Q: A loop asparagine sits at the heart of this site on the DNA mimic protein DMP19 C-terminal domain-containing protein from Bacteroidales. How does a 78-residue minibinder engage it?

Target: MKEVKMDDKVLQMAAEKGYDEFVSTITQAILNAIGGELNGENMAQLNADQITLLAYHYLYEEVMEGGFVQLIHNGLGSFIFLNPTGKAFREWGLQELFKILGKTHRLYSKYHAEIERDCDDETFMAMYEQFAEFDEFDEQFVENEELFTRQIARYVDHHLDHFVVIAHE

Starting binder: SPPKGVPPYLPFLYIYAMDRPDMTEKEIRELVEDIMENTGEEDRAEYRKDAETAIKIIRELKPKRRATGESGPAAAAR

A model of the two together, with the target as the first chain:
């Protein structure tokens, strides 16, 4: 498993700014350690908890920017839905996120081939009307994202040695 | 790098299973069935085939009961 070293002072400062800064600081440390982006070549360097945290990072970035339609269009659907991603979140205590992912998984299966096709920007923007069934779950994610981030921060804090190795001066 | 033969969209499945040494093949198959409950009928045959490939790799890599020391495919890979 990849040893992700973090300075204790940097981590403490991030935690003082809030749970979202705490989570994002650890997430970024993991990403930097593997070269900036998770892929099929570097995933084996990480443990399941590290990968679960990165899954939340990609889920958060895509859904908050352009919803589940964007997430699927950008090729992340198979990573999120066809892995035990939702089950891992439930094991962390994120029951509502697990429910959202189960329901959007059904929509992913129904529509992913159409959403995943290369297209121009005009056609992509039309997908939001065409696949409006996702809107409900985009809204549920946005309504609960602060709760999810807090729950993730709690898990990460209680299992910190699963994610990083603390360096002391 | 991921182990050879793992389908690209299932690399997390095998890492999830490998991080749980006590997770049995039966439990892994139950996990695959849980994922398939939400997978549309047209995708299930492809997914099941890919998941079966991943399960075979997990079986080869998981520690097996041994007479000595730490055991299993992870030990062999060292």
């Amino acid at each position: 498993m990849k040893e992700v070293k973090m300075d204790d002072k940097v981590l403490q400062m991030a935690a003082e700014k809030g749970y979202d800064e705490f989570v994002s600081t650890i997430t970024q440390a993991i990403l930097n350690a593997i070269g900036g982006e998770l892929n099929g070549e570097n995933m084996a360097q990480l443990n399941a908890d590290q990968i679960t945290l990165l899954a939340y990072h990609y889920l958060y970035e895509e859904v908050m920017e352009g919803g589940f339609v964007q997430l699927i269009h950008n090729g992340l659907g198979s990573f999120i839905f066809l892995n035990p991603t939702g089950k891992a979140f439930r094991e962390w205590g994120l029951q509502e996120l697990f429910k959202i992912l189960g329901k959007t998984h059904r929509l992913y299966s129904k529509y992913h081939a159409e959403i995943e096709r290369d297209c121009d920007d005009e056609t992509f923007m039309a997908m939001y009307e065409q696949f409006a069934e996702f809107d409900e779950f985009d809204e549920q994610f946005v309504e609960n994202e602060e709760l999810f981030t807090r729950q993730i921060a709690r898990y990460v804090d209680h299992h910190l040695d699963h994610f990083v190795v603390i360096a002391h001066e | 790098s991921p182990p050879k033969g793992v389908p690209p969209y299932l690399p997390f499945l095998y890492i999830y299973a490998m991080d749980r040494p006590d997770m049995t093949e039966k439990e892994i198959r139950e996990l695959v069935e849980d994922i398939m409950e939400n997978t549309g009928e047209e995708d299930r045959a492809e997914y099941r085939k890919d998941a079966e490939t991943a399960i075979k790799i997990i079986r080869e890599l998981k520690p097996k009961r041994r007479a000595t020391g730490e055991s299993g495919p992870a030990a062999a890979a060292r």

A: That is target Asn83, which hydrogen-bonds to the backbone of binder Tyr9, Phe12 and Leu13. The binder's first helix lies across nearby nonpolar residues, while later segments reach target His105, Ser109 and His112. All structures and effects here are computed, with no confirmation by experiment.

Q: Take the best design so far as the template. What does Asp43Met do in the binder's third helix?

A: Computed binding goes up sharply. Aspartate only hydrogen-bonds to target His112, whereas methionine nestles against Leu82, Tyr108, Ser109 and His112. A flexible, nonpolar chain seems to suit this patch, and Met43 joins the template.

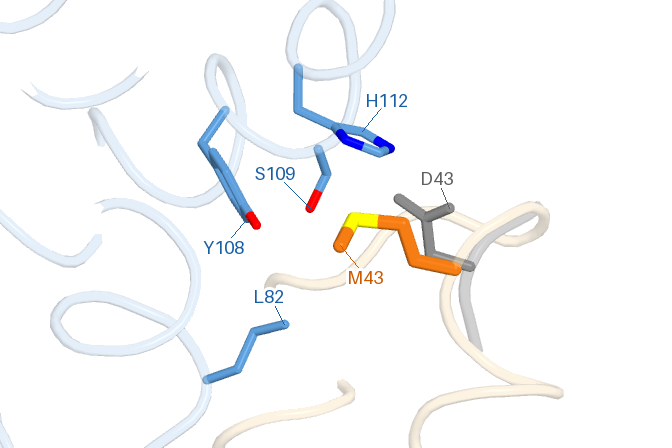
Asp43Met, with the old side chain gray, the new one orange, and target Leu82, Tyr108, Ser109 and His112 blue. These views use one predicted model apiece and draw its polar contacts as dashes; the discussion ignores those that don't recur across predictions.

Q: How about Leu13Ile with Tyr16Phe, in the first helix?

A: This mutant underperforms badly in silico. Ile13 keeps leucine's contacts with target Asn83 and Pro84, but Phe16 lacks the hydroxyl that bonds to target Glu91. That loss is a plausible cause, though isoleucine's branching could also strain the helix.

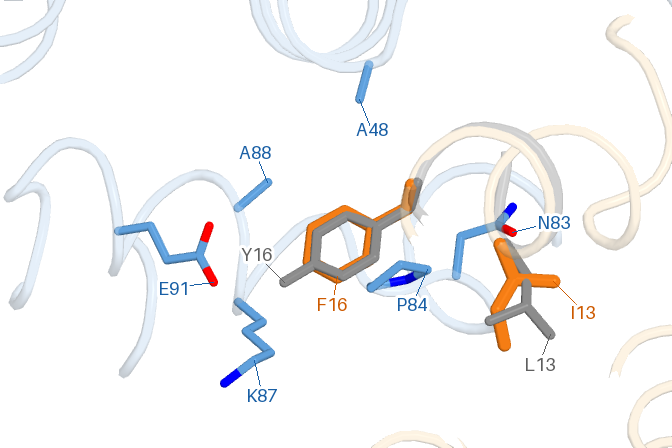
Leu13Ile and Tyr16Phe beside target Asn83, Pro84, Lys87 and Glu91.

Q: And the loop replacements Val6Arg and Arg20Leu?

A: The calculation strongly disfavors the pair. Position 6 has no lasting contact either way, while Leu20 gives up the salt bridge to target Glu91, and the binder shifts on the target. The lost charge pairing may matter, but the two effects cannot be separated.

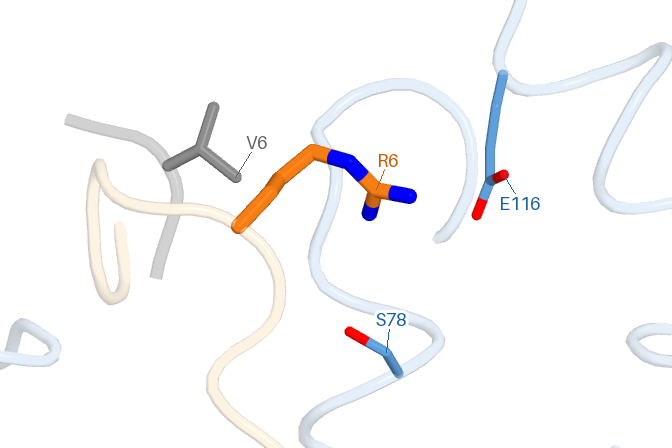
Val6Arg near target Ser78 and Glu116, with the old binder overlaid on the new pose.

Q: What about Gly40Leu, in the loop after the second helix?

A: Computed binding goes down. Leucine touches target Ser109 and Lys110, but glycine's backbone hydrogen bond to Ser109 disappears. Glycine may permit a loop shape that presents that bond.

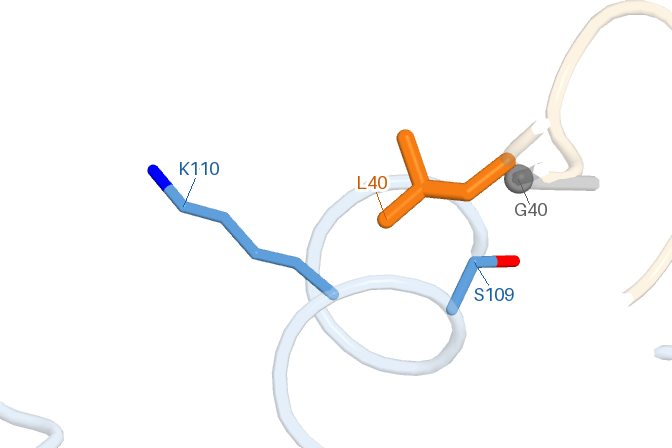
Gly40Leu with target Ser109 and Lys110.

Q: How does Phe12Tyr fare in the first helix?

A: It underperforms the template in silico by a wide margin. Phenylalanine sits among target Ala48, Ile51, Thr52, Phe79, Asn83 and Thr85. Tyrosine gains a hydrogen bond to Thr52 and loses touch with Ala48. Burying a hydroxyl in this largely nonpolar pocket probably costs more than the bond repays.

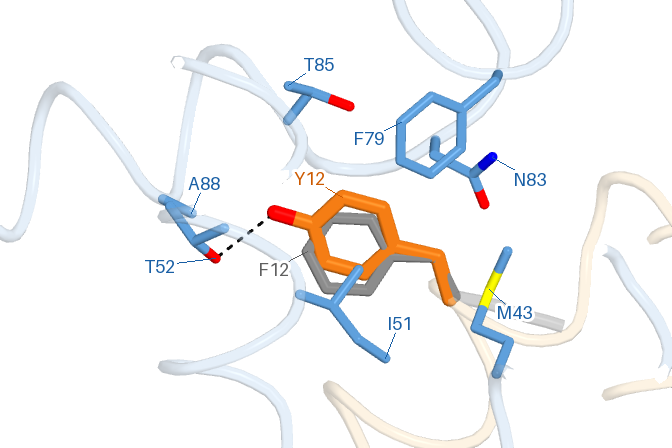
Phe12Tyr among target Ile51, Thr52, Phe79, Asn83 and Thr85.

Q: What if Phe12Leu comes with the loop replacement Pro7Tyr?

A: Computed binding falls steeply. Unlike proline, Tyr7 reaches the target, at Leu76, Ser78 and Phe79, but Leu12 loses target Ala48, Thr52 and Phe79. Binder Leu13 also parts from target Pro84. An underfilled pocket is a likely reason, although Tyr7 may contribute.

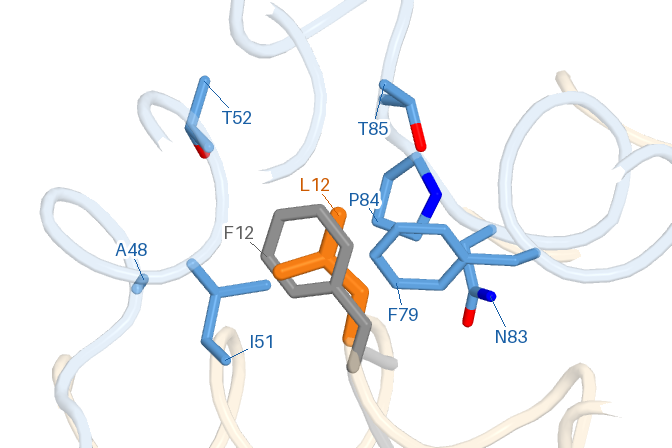
Phe12Leu with target Ala48, Ile51, Thr52 and Phe79.

Q: What does Leu13Lys do by itself?

A: It is heavily disfavored by the calculation. Lysine keeps leucine's contacts and hydrogen-bonds to the backbone of target Leu82, while binder Tyr47 loses its own bond there. Lysine may be displacing a better partner and putting a charge in a sheltered spot.

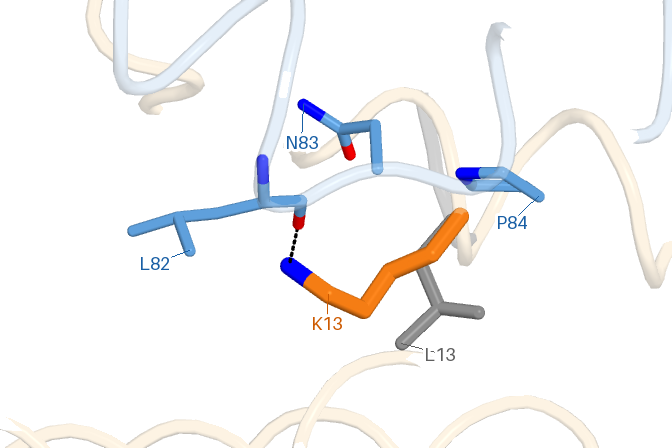
Leu13Lys beside target Leu82, Asn83 and Pro84.

Q: And Pro7Leu alone?

A: The mutant underperforms in silico. Neither residue holds a stable contact with the target, so contacts do not explain the result. Proline may help set the loop's shape.

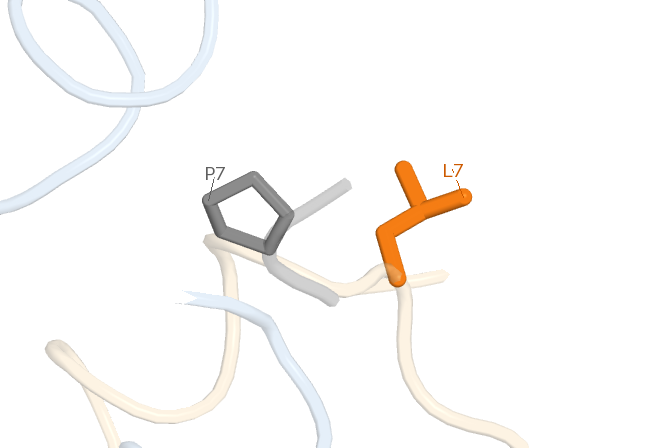
Pro7Leu, with the old binder overlaid on the new pose and no target residue near enough to draw.

Q: How about Tyr16Trp together with Arg20Asn?

A: Computed binding drops a long way. Tryptophan still touches target Pro84 and Glu91, but trades Lys87 for Ala88 and makes no hydrogen bond to Glu91. Asn20 forfeits the salt bridge too. This suggests Glu91 needs polar partners, without singling out either replacement.

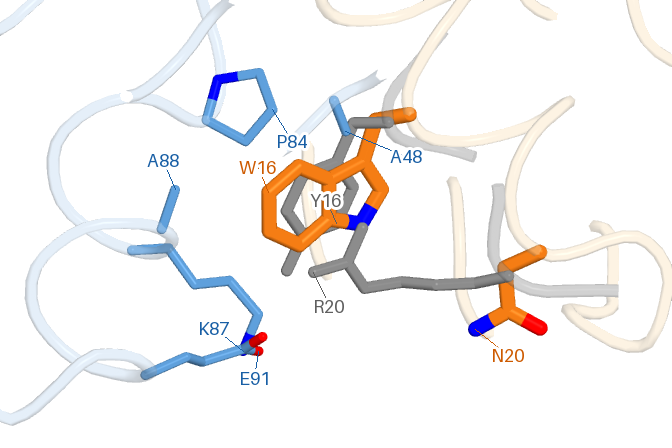
Tyr16Trp and Arg20Asn with target Pro84, Lys87, Ala88 and Glu91.

Q: What happens with Leu61Glu, in the third helix?

A: The calculation favors it, and the template now carries Glu61 alongside Met43. Neither side chain makes a persistent target contact, so the interface offers no explanation. Glutamate might simply suit that part of the binder's own fold.

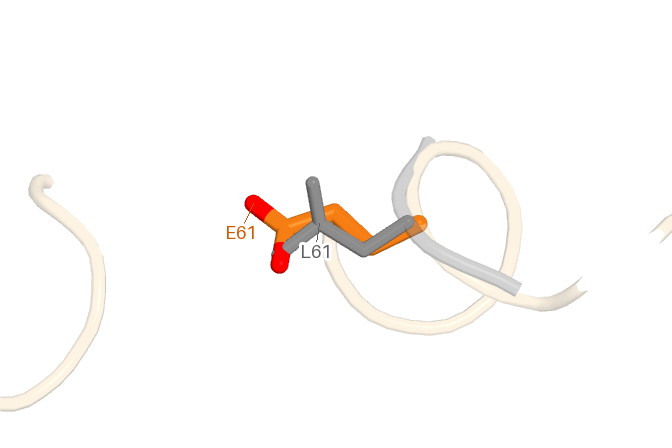
Leu61Glu, with no target residue close enough to show.

Q: What about Met43Tyr on that template?

A: Computed binding goes down sharply. Methionine touches target Leu82, Tyr108, Ser109 and His112, whereas tyrosine retains only His112. The rigid ring presumably cannot settle where the flexible chain does.

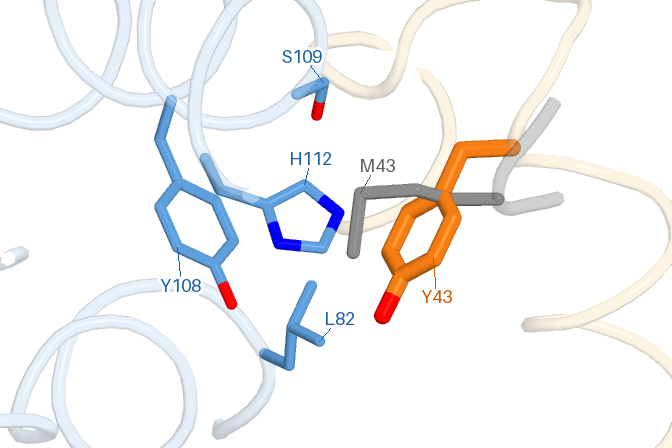
Met43Tyr with target Leu82, Tyr108, Ser109 and His112.

Q: And Pro2Ile near the amino terminus, with Leu31Met in the second helix?

A: This mutant outperforms the template in silico, and both replacements carry forward. Ile2 rests on target Ala44, where proline meets Glu41, and Met31 keeps leucine's contacts with target Pro84 and Lys87. The gain could come from the new nonpolar contact, a closer fit by methionine, or both.

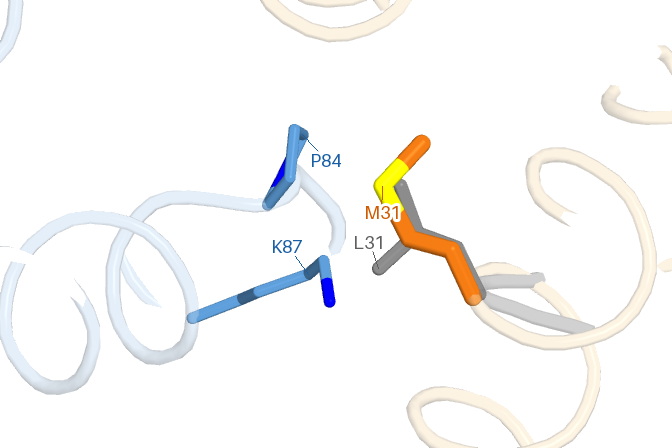
Leu31Met against target Pro84 and Lys87.

Q: What do Ile2Ala and Met31Phe do at those same positions?

A: Together they are strongly disfavored by the calculation. Ala2 no longer reaches target Ala44, Phe31 swaps target Lys87 for Asn83, and binder Asn38 loses target Gly102. Alanine may be too short or phenylalanine too bulky, and the pair cannot tell us which.

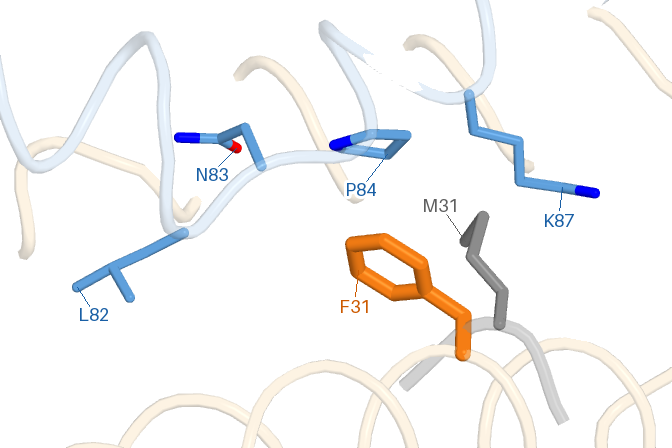
Met31Phe beside target Leu82, Asn83, Pro84 and Lys87.

Q: How does Tyr47Ile fare in the third helix?

A: There is a large fall in computed binding. Isoleucine still touches target Leu82 but cannot reproduce tyrosine's hydrogen bond to its backbone. Binder Gly40 also loses its bond to target Ser109, so tyrosine may steady this whole region.

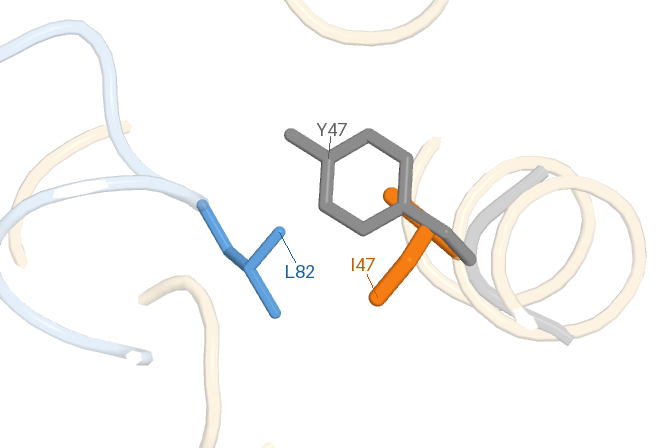
Tyr47Ile next to target Leu82.

Q: What about Leu10His, just before the first helix?

A: It underperforms severely in silico. Histidine contacts target Leu82 as leucine does, but the binder repositions. Despite some new contacts elsewhere, binder Tyr9 loses target Ser78 and its backbone bond to Asn83, and binder Ile2 leaves target Ala44. A polar ring may sit poorly on that leucine.

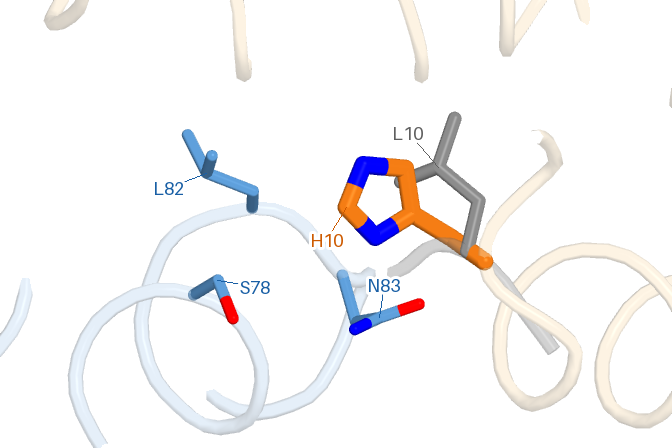
Leu10His near target Ser78, Leu82 and Asn83, with the old binder overlaid on the new pose.

Q: And Phe12Ile with the second-helix replacement Asn38Arg?

A: Computed binding is far lower. Ile12 loses target Ala48, Ile51, Thr85 and the backbone bond to Asn83. Arg38 stays against target Gly102, His105 and Arg106 but lacks asparagine's bonds to Arg106 and Ser109. Binder Tyr16 also switches its hydrogen bond from target Glu91 to Thr52. Poor pocket filling and repulsion between the arginines could both contribute.

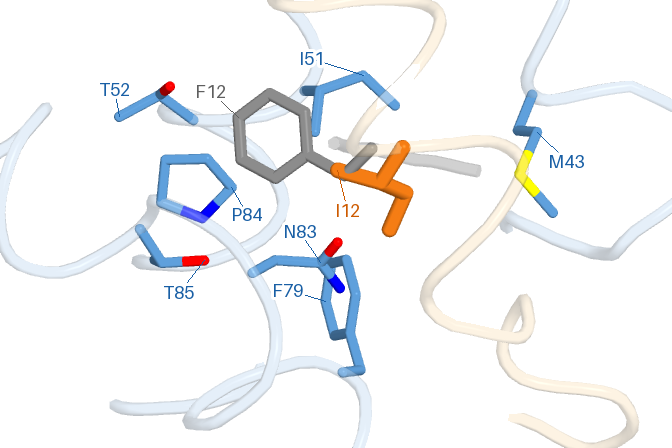
Phe12Ile among target Ile51, Phe79, Asn83 and Thr85.

Q: Which design ranks highest overall?

A: The one carrying Pro2Ile, Leu31Met, Asp43Met and Leu61Glu, which far outperforms the start in silico and has a confidently predicted interface.

Its sequence: SIPKGVPPYLPFLYIYAMDRPDMTEKEIREMVEDIMENTGEEMRAEYRKDAETAIKIIREEKPKRRATGESGPAAAAR

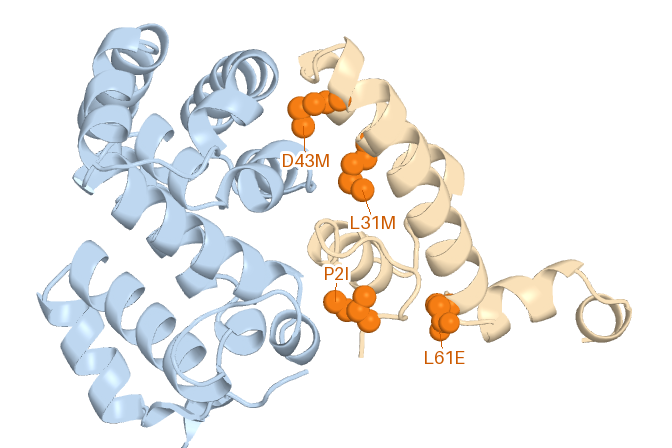
The whole final complex, with the target pale blue, the binder pale orange, and side chains that differ from the start as orange spheres.

Q: So what does this target want from a binder?

A: The predictions favor well-fitted nonpolar side chains around backbone hydrogen bonds to target Asn83. On the binder, that means Phe12 in the pocket by target Ile51 and Phe79, Leu10 and Leu13 against target Leu82 and Pro84, and flexible Met43 between target Leu82 and His112. Ile2 and Met31 are favored as a pair, and Pro7 and Glu61 are preferred without lasting target contacts.

The favored polar anchors are binder Tyr16 and Arg20 for target Glu91, binder Tyr47 for the backbone of target Leu82, and binder Asn38 and Gly40 near target Ser109. The evidence for positions 16, 20 and 38 comes only from paired replacements.

The predictions argue against a hydroxyl or a smaller side chain at binder position 12, histidine at 10, lysine at 13, aspartate or tyrosine at 43, and giving up those polar anchors for nonpolar bulk.